# An antibody Fv against a pyruvate dehydrogenase subunit

The starting design was a 225-residue antibody Fv set against a protruding loop of its target, a sequence from the dihydrolipoyllysine-residue acetyltransferase component of a bacterial pyruvate dehydrogenase complex.

Target sequence: MATTDVIMPQLGFDMEEGTIQRWLKQEGDHVERGEALAEVETEKVTLQVESYSTGTLTKIIKGEGETVPVGEKIGEIDEE

Starting design: VH: EVQLQQSGPELVKPGASVKVSCKASGYNFLAYGMYWVKQNHGESLEWIAYIIPLPSVAFYNQKFQGKATVTLDKSSSTAFMHLNSLTSEDSAVYYCARNLGRSNFWGQGTLVTVSA VL: QAVVTQESALTTSPGETVTLTCRSSTGAIAEDMSVNWVQEKPDHLFSGLIGVKNRRYPGVPARFSGSLTGDKAVLTITGAQTEDEAIYFCALTRLHHRVFGGGTKLTVL

Predicted starting complex, target first:
């Protein structure tokens, strides 16, 4: 069992940070690899953060309305 | 320290393929996208493709669709660009590059020479 | 299919202020686009200069500044130095796509 960080990813050339518009999952939810976890707004567009692993989303560290730099941790997944 | 280390020069015949590697270190490889650029020496730069690790997806300049394929090996933090059906027009220096927040980093370049 | 146009060559002298321009063939640079500037020195040595919102990248001297007006992006070197002799590329970027200009060779005599 491994814990994997959910990171604010760079989703475009010029993205330096993103604002979490909403989480699409709740703590305790099962998530599949490739499943959308959150919607993130940049200055230019709204994009989705997807899970790279399958498991349980155990923590939401950065909430809705928070602006988070690319590369910072926003949550945790316990991998199956 | 961020580094993008590219594979060495390639000398190939027309019709062959080449795979250029770009090994990344010094940052979270999965958090940042990477792009590929072509330069004929002394000429303009052409953007080839942009690849994002999460989700694992690539976007291409239309001019290079069918010519270039970019991929990632996340376990080795390495990006690859495959060029197929090479002609003399493909002879150039190829770069991997990336923005890392407020930083811009380029690999050292890979010379590809297509010679009859 | 935007074409990005730059002066092919400019000459300046140490201490002078020089401006390099970058224009889109499609007119005004859209709000969903950004402009980046990159310097190439001899032996394919590329360095980012100016990024999003005309910010200088870390380590870039204060004499470099960027601005944007309508369809024109401008890189200004205030008090050019001999080591500024290089090729300067601008790039227009929209989310996942980038178009480079042809590059400006700056000579400092």
């Amino acid at each position: 069992m491994a814990t994997t960080d959910v990171i604010m990813p760079q989703l475009g050339f010029d993205m330096e940070e993103g604002t979490i518009q909403r989480w699409l999952k709740q703590e305790g939810d099962h998530v599949e690899r490739g499943e959308a976890l959150a919607e993130v707004e940049t200055e230019k567009v709204t994009l989705q953060v997807e899970s790279y692993s399958t498991g349980t989303l155990t923590k939401i560290i950065k909430g809705e309305g928070e602006t988070v730099p690319v590369g910072e941790k926003i949550g945790e997944i316990d991998e199956e | 320290e961020v580094q993008l280390q590219q594979s060495g020069p390639e000398l190939v015949k027309p019709g062959a393929s080449v795979k250029v590697s770009c090994k990344a270190s010094g940052y979270n490889f999965l958090a940042y996208g990477m792009y590929w650029v072509k330069q004929n020496h002394g000429e303009s730069l052409e953007w080839i493709a942009y690849i994002i690790p999460l989700p694992s997806v690539a976007f291409y300049n239309q001019k290079f669709q069918g010519k270039a394929t970019v991929t990632l090996d996340k376990s080795s933090s390495t990006a690859f660009m495959h060029l197929n059906s090479l002609t003399s027009e493909d002879s150039a220096v190829y770069y991997c590059a990336r923005n890392l927040g407020r930083s811009n980093f380029w690999g050292q370049g890979t010379l590809v020479t297509v010679s009859a | 299919q935007a074409v990005v146009t730059q002066e092919s060559a400019l000459t300046t002298s140490p201490g002078e202020t020089v401006t390099l321009t970058c224009r889109s063939s499609t007119g005004a640079i859209a709000e969903d686009m950004s402009v980046n500037w990159v310097q190439e020195k001899p032996d394919h040595l590329f360095s980012g200069l100016i990024g999003v919102k005309n910010r200088r990248y870390p380590g870039v001297p204060a004499r470099f500044s960027g601005s944007l007006t309508g369809d024109k992006a401008v890189l200004t070197i205030t008090g050019a130095q001999t080591e500024d002799e290089a090729i300067y590329f601008c790039a227009l970027t929209r989310l996942h796509h980038r178009v480079f200009g042809g590059g400006t060779k700056l000579t400092v005599l």

All structures and binding outcomes were computed, and none was checked by experiment. Numbering is sequential along each chain. Binder residues are marked HC (heavy chain) or LC (light chain), and unmarked residues belong to the target.

Target Phe13 lay among HC Tyr35, Trp47 and Tyr50 and LC Thr93 and Arg98. HC CDR1 hydrogen-bonded to Gln10, while the LC met the acidic Asp14, Glu16 and Glu43. Each variant was built on the template, the best design up to that point.

## HC L30I, A31V and L100T

With HC L30I, A31V and L100T, predicted affinity increased relative to the starting design. HC Ile30 reached Tyr52, where leucine had made no steady contact, and HC Val31 preserved the Ile7 packing and backbone bond to Gln10. HC Thr100 only grazed Gln10 and Asp14. The added packing may have outweighed lost polar contacts with Phe13 and Glu43. This variant became the template.

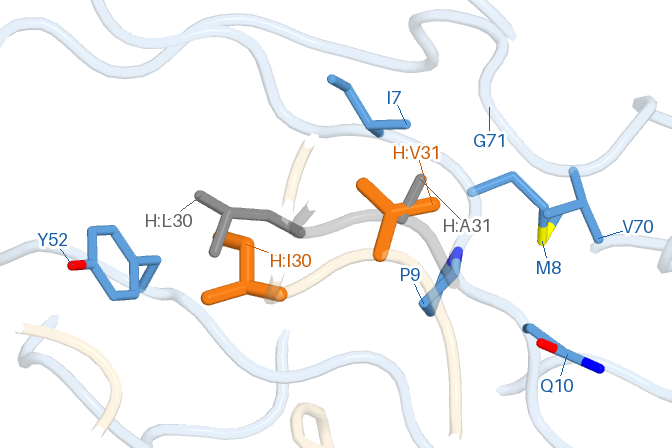
HC A31V and L30I near Ile7, Gln10 and Tyr52, with old side chains gray, new ones orange and target residues blue. The close-ups each come from a single predicted structure, whose polar contacts are dashed; only those that persist from model to model count as bonds in the text.

## HC Y50S and R102S, LC D32E

This variant was predicted to engage the target far less strongly than the template did. HC Ser50 still touched Phe13 but lacked the tyrosine's hydrogen bonds and Gly12 packing, and HC Trp47 lost hold of Phe13. HC Ser102 gave up a salt bridge with Glu16, while LC Glu32 scarcely reached Glu43. Removing both bulk and a complementary charge probably cost the most.

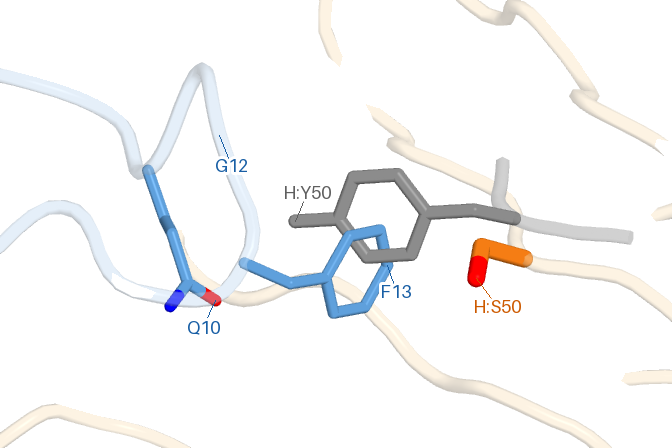
HC Y50S beside Gln10, Gly12 and Phe13.

## HC G33A and Y50L, LC S34T

In predicted binding, these substitutions were an improvement, and all were carried forward. HC Ala33 added packing on Gln10 while retaining the backbone bond. HC Leu50 covered Gly12 and Phe13 without tyrosine's hydrogen bonds, suggesting that nonpolar bulk sufficed there. LC Thr34 packed on Asp14 where serine had hydrogen-bonded.

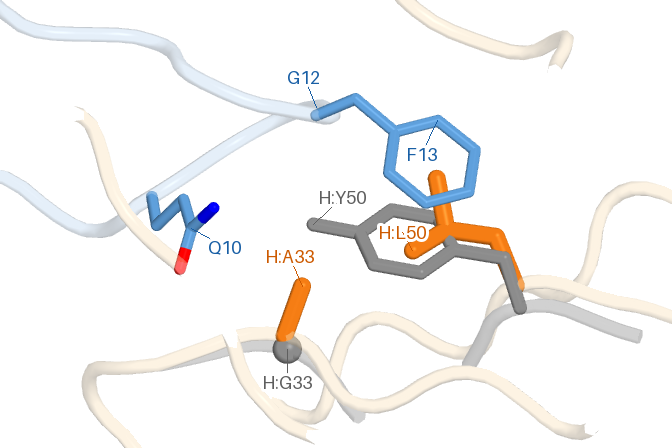
HC Y50L and G33A with Gln10, Gly12 and Phe13.

## LC T93K, R94T and L95Q

In the model, this trio in LC CDR3 left the binder worse at binding. LC Lys93 gained a salt bridge with Glu43, and position 94 remained peripheral. LC Gln95 bonded to the Thr42 backbone but lost leucine's packing on Gly12, and LC Asn36 released Asp14. The new polar contacts apparently did not repay these losses.

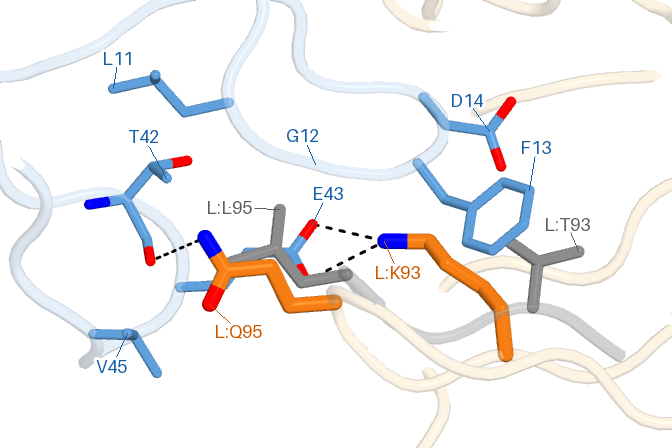
LC L95Q and T93K near Gly12, Phe13, Thr42 and Glu43.

## HC L50Y, LC L95Q and R98A

Computed affinity decreased with this combination. The restored HC Tyr50 hydrogen-bonded to Gln10, Gly12 and Phe13. However, LC Gln95 again left Gly12, and LC Ala98 could not keep arginine's salt bridge with Asp14. Buried polar groups must shed water, so extra hydrogen bonds need not bring a net gain.

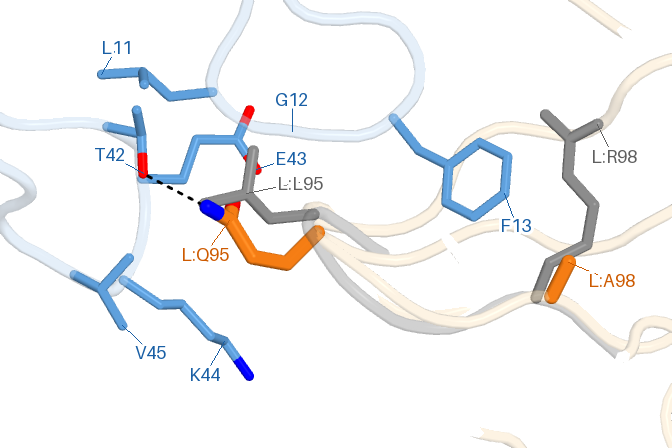
LC L95Q and R98A around Gly12, Phe13, Thr42 and Val45.

## HC I52L and G101A

The HC I52L/G101A variant engaged the target more strongly in the prediction and became the template. HC Leu52 packed on Leu11 as isoleucine had, while HC Ala101 turned a glancing contact with Glu16 into steady packing. HC Leu54 shifted from Tyr52 to Glu50. Either substitution could have refined the fit.

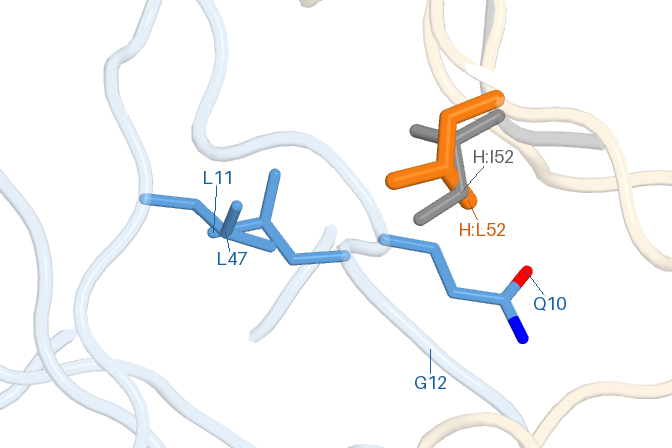
HC I52L next to Gln10, Leu11, Gly12 and Leu47.

## LC H96F and H97T

For predicted binding, this pair was neither a gain nor a loss, and the template stayed. LC Phe96 exchanged histidine's bond to the Leu11 backbone for packing on Gly12, Val45 and Leu47, plausibly an even trade. LC position 97 only brushed Phe13 with either side chain.

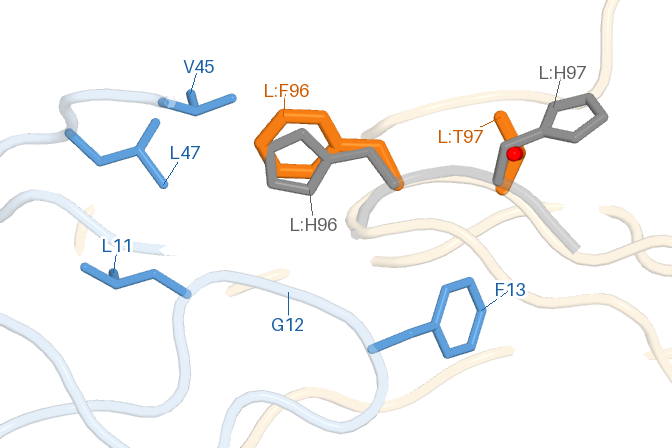
LC H96F and H97T with Leu11, Phe13, Val45 and Leu47.

## LC T93K and L95Q

Together, these substitutions appeared to weaken modelled binding. LC Lys93 reached Glu43 and the Phe13 backbone. LC Gln95, however, kept only Val45, losing Gly12, Thr42 and the backbone bond to Phe13. Leucine probably suited this largely nonpolar patch better than an amide did.

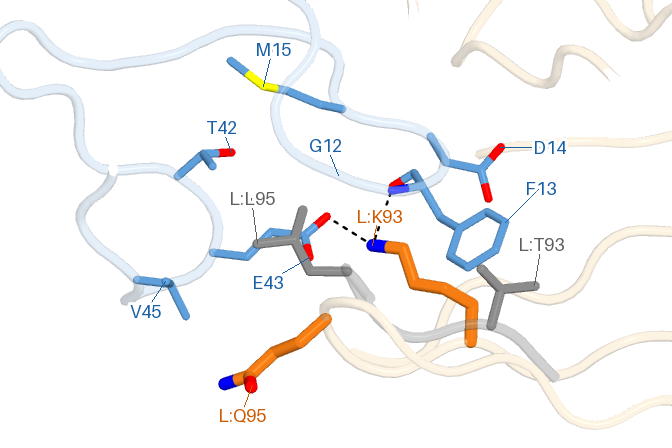
LC L95Q and T93K among Gly12, Phe13, Glu43 and Val45.

## LC T93K, R94T and R98A

Predicted affinity roughly matched that of the template, which was retained. LC Lys93 and Ala98 still packed on Phe13, and LC Thr94 stayed marginal. Asp14 lost its bonds to LC Arg98 and Asn36 at little apparent cost. Because LC Leu95 was intact here, the result pointed to L95Q as the likely liability in earlier variants.

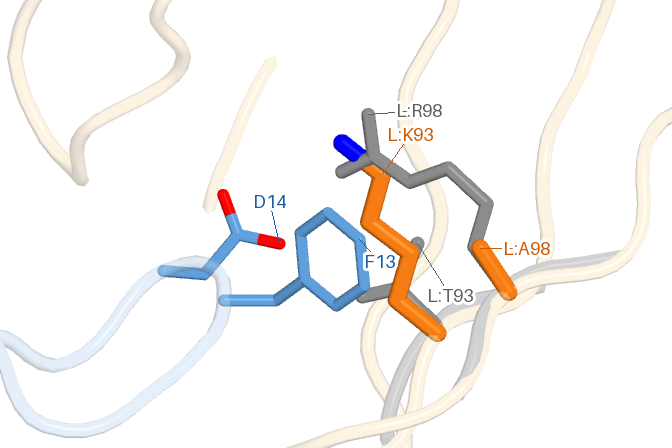
LC T93K and R98A beside Phe13 and Asp14.

## HC T100L and A101L

This HC CDR3 variant was predicted to bind less strongly than the template. HC Leu100 lost threonine's faint contacts, and HC Leu101 reached nothing beyond Glu16, which alanine already touched. The salt bridge from LC Lys53 to Glu16 disappeared. Greasy bulk may have fitted poorly along this acidic edge.

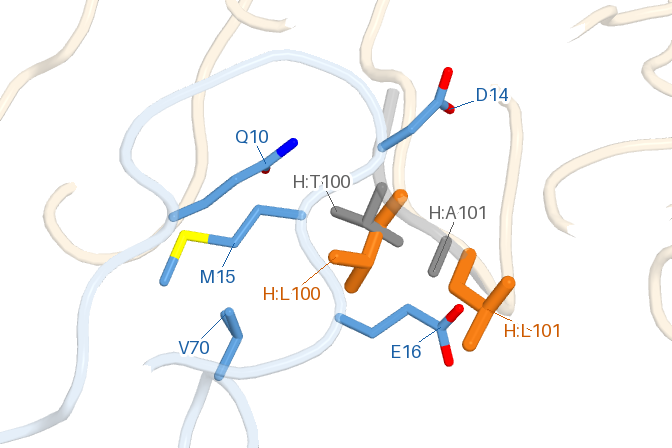
HC A101L and T100L near Gln10, Asp14 and Glu16.

## HC I30F, LC T34N and H96Y

In computed binding, these substitutions were a step backward. HC Phe30 and LC Asn34 kept their predecessors' partners, Tyr52 and Asp14. LC Tyr96 retained the Leu11 backbone bond and added packing that included Val45, but LC Leu95 lost Val45 and HC Lys74 lost Tyr52. The larger rings may have displaced neighbors, though the contacts gave no clear explanation.

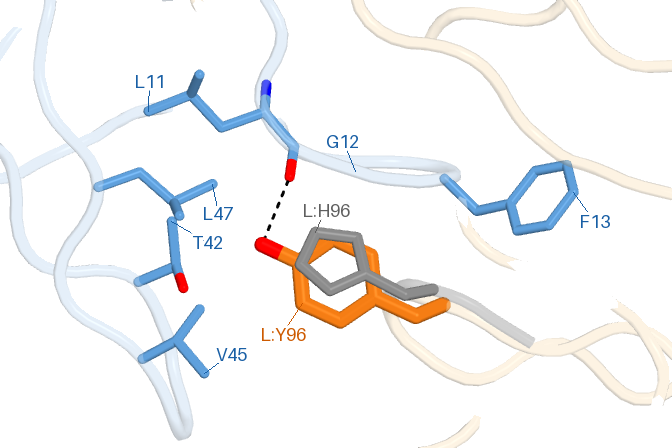
LC H96Y with Leu11, Gly12 and Val45.

## HC V31I and L50E, LC R98Y

In the model, this set left the binder far worse at binding. HC Ile31 added Pro9, while LC Tyr98 kept Phe13 but lost the Asp14 salt bridge. HC Glu50 bonded to the Phe13 backbone but no longer packed on Gly12 or Phe13, and HC Trp47 also lost Phe13. A carboxylate in this hydrophobic pocket was the likeliest cause.

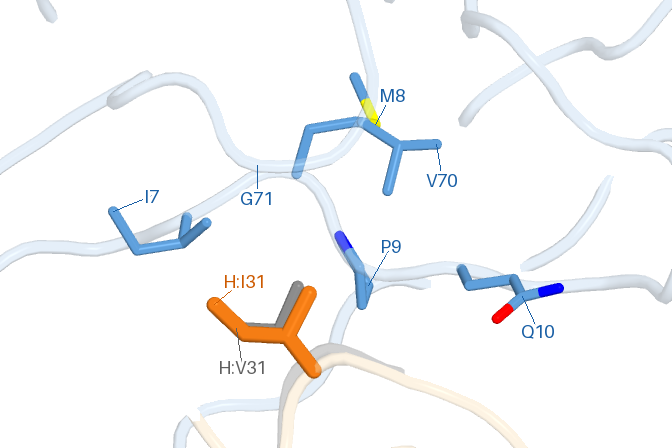
HC V31I beside Ile7, Pro9 and Gln10.

## HC L54R and P55W, LC R98L

Predicted affinity fell sharply with this variant. HC Leu54 and Pro55 had both packed on Glu50. HC Arg54 made no salt bridge there and merely skimmed Ile7 and Tyr52, while HC Trp55 lay on Pro9 and Leu11. LC Leu98 lost the Asp14 salt bridge, and LC Leu95 left Gly12 and Thr42. Enlarging HC CDR2 may have unsettled the whole pose.

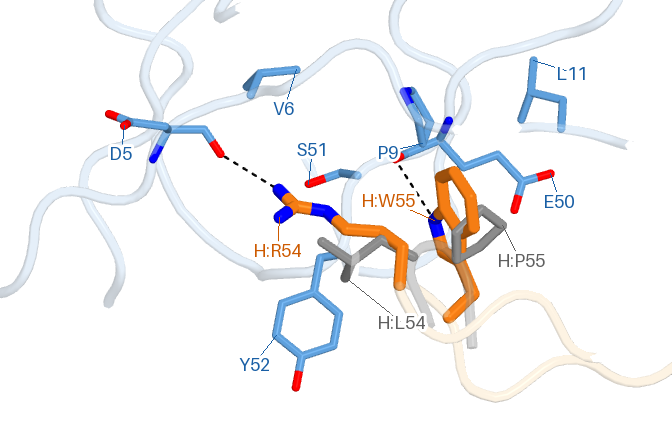
HC P55W and L54R near Pro9, Leu11, Glu50 and Tyr52, with the old binder laid onto the new pose.

## LC L95Q, H97T and R98A

This variant was expected to engage the target less strongly than the template. LC Gln95 hydrogen-bonded to Thr42 but again lost Gly12. LC Thr97 remained peripheral, and LC Ala98 and Asn36 made no bond to Asp14. H97T and R98A had each appeared in neutral variants, so suspicion fell on L95Q, although it was never tested alone.

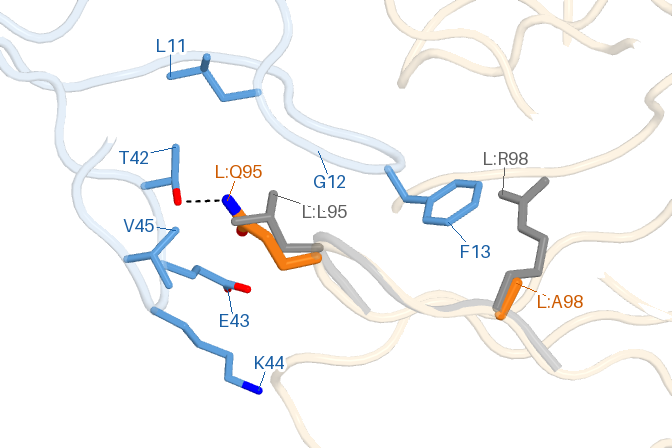
LC L95Q and R98A near Gly12, Phe13 and Thr42.

## HC L52V and LC N36H

For predicted binding, this pair was a setback. HC Val52 still touched Leu11, and LC His36 kept the hydrogen bond to Asp14 while adding packing. HC Leu54 lost Glu50, however, and LC Leu95 lost Thr42. The shorter valine or the bulkier histidine may have shifted the fit.

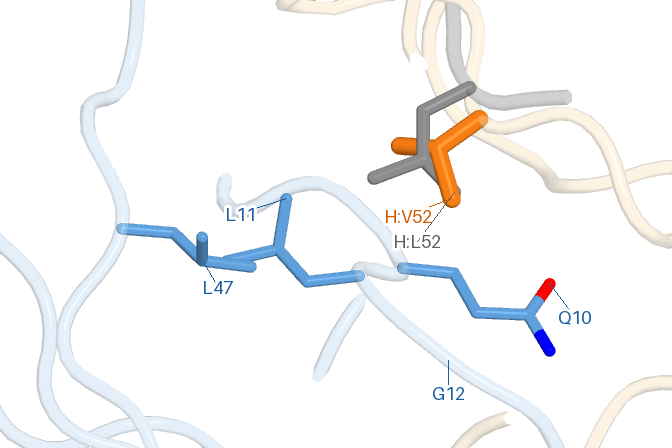
HC L52V with Gln10, Leu11, Gly12 and Leu47.

## What the target favored

The best design overall carried HC L30I, A31V, G33A, Y50L, I52L, L100T and G101A with LC S34T. Its predicted binding was far better than that of the starting design, and its interface was modelled with confidence.

Final design: VH: EVQLQQSGPELVKPGASVKVSCKASGYNFIVYAMYWVKQNHGESLEWIALILPLPSVAFYNQKFQGKATVTLDKSSSTAFMHLNSLTSEDSAVYYCARNTARSNFWGQGTLVTVSA VL: QAVVTQESALTTSPGETVTLTCRSSTGAIAEDMTVNWVQEKPDHLFSGLIGVKNRRYPGVPARFSGSLTGDKAVLTITGAQTEDEAIYFCALTRLHHRVFGGGTKLTVL

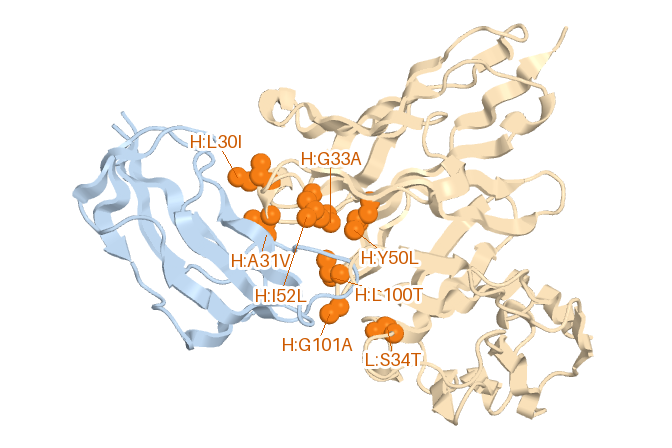
The final complex, with the target pale blue, the binder pale orange and side chains that differ from the start as orange spheres.

The predictions favored a hydrophobic enclosure for the target's Leu11, Gly12 and Phe13, built from aromatic HC Tyr35 and Trp47 and leucines at HC 50, HC 52 and LC 95. Modest aliphatic side chains at HC 30, 31 and 33 suited Tyr52, Ile7 and Gln10, with backbone bonds anchoring Gln10. The acidic edge was best served by small residues at HC 100 and 101, with LC Lys53 and Arg55 facing Glu16. LC 93, 94 and 96 to 98 tolerated some change.

Since substitutions always came in groups, individual preferences remained inferences. The predictions argued against serine or glutamate at HC 50, glutamine at LC 95, and added bulk at HC 54, 55, 100 and 101. Above all, they disfavored trading packing around Gly12 and Phe13 for extra polar contacts.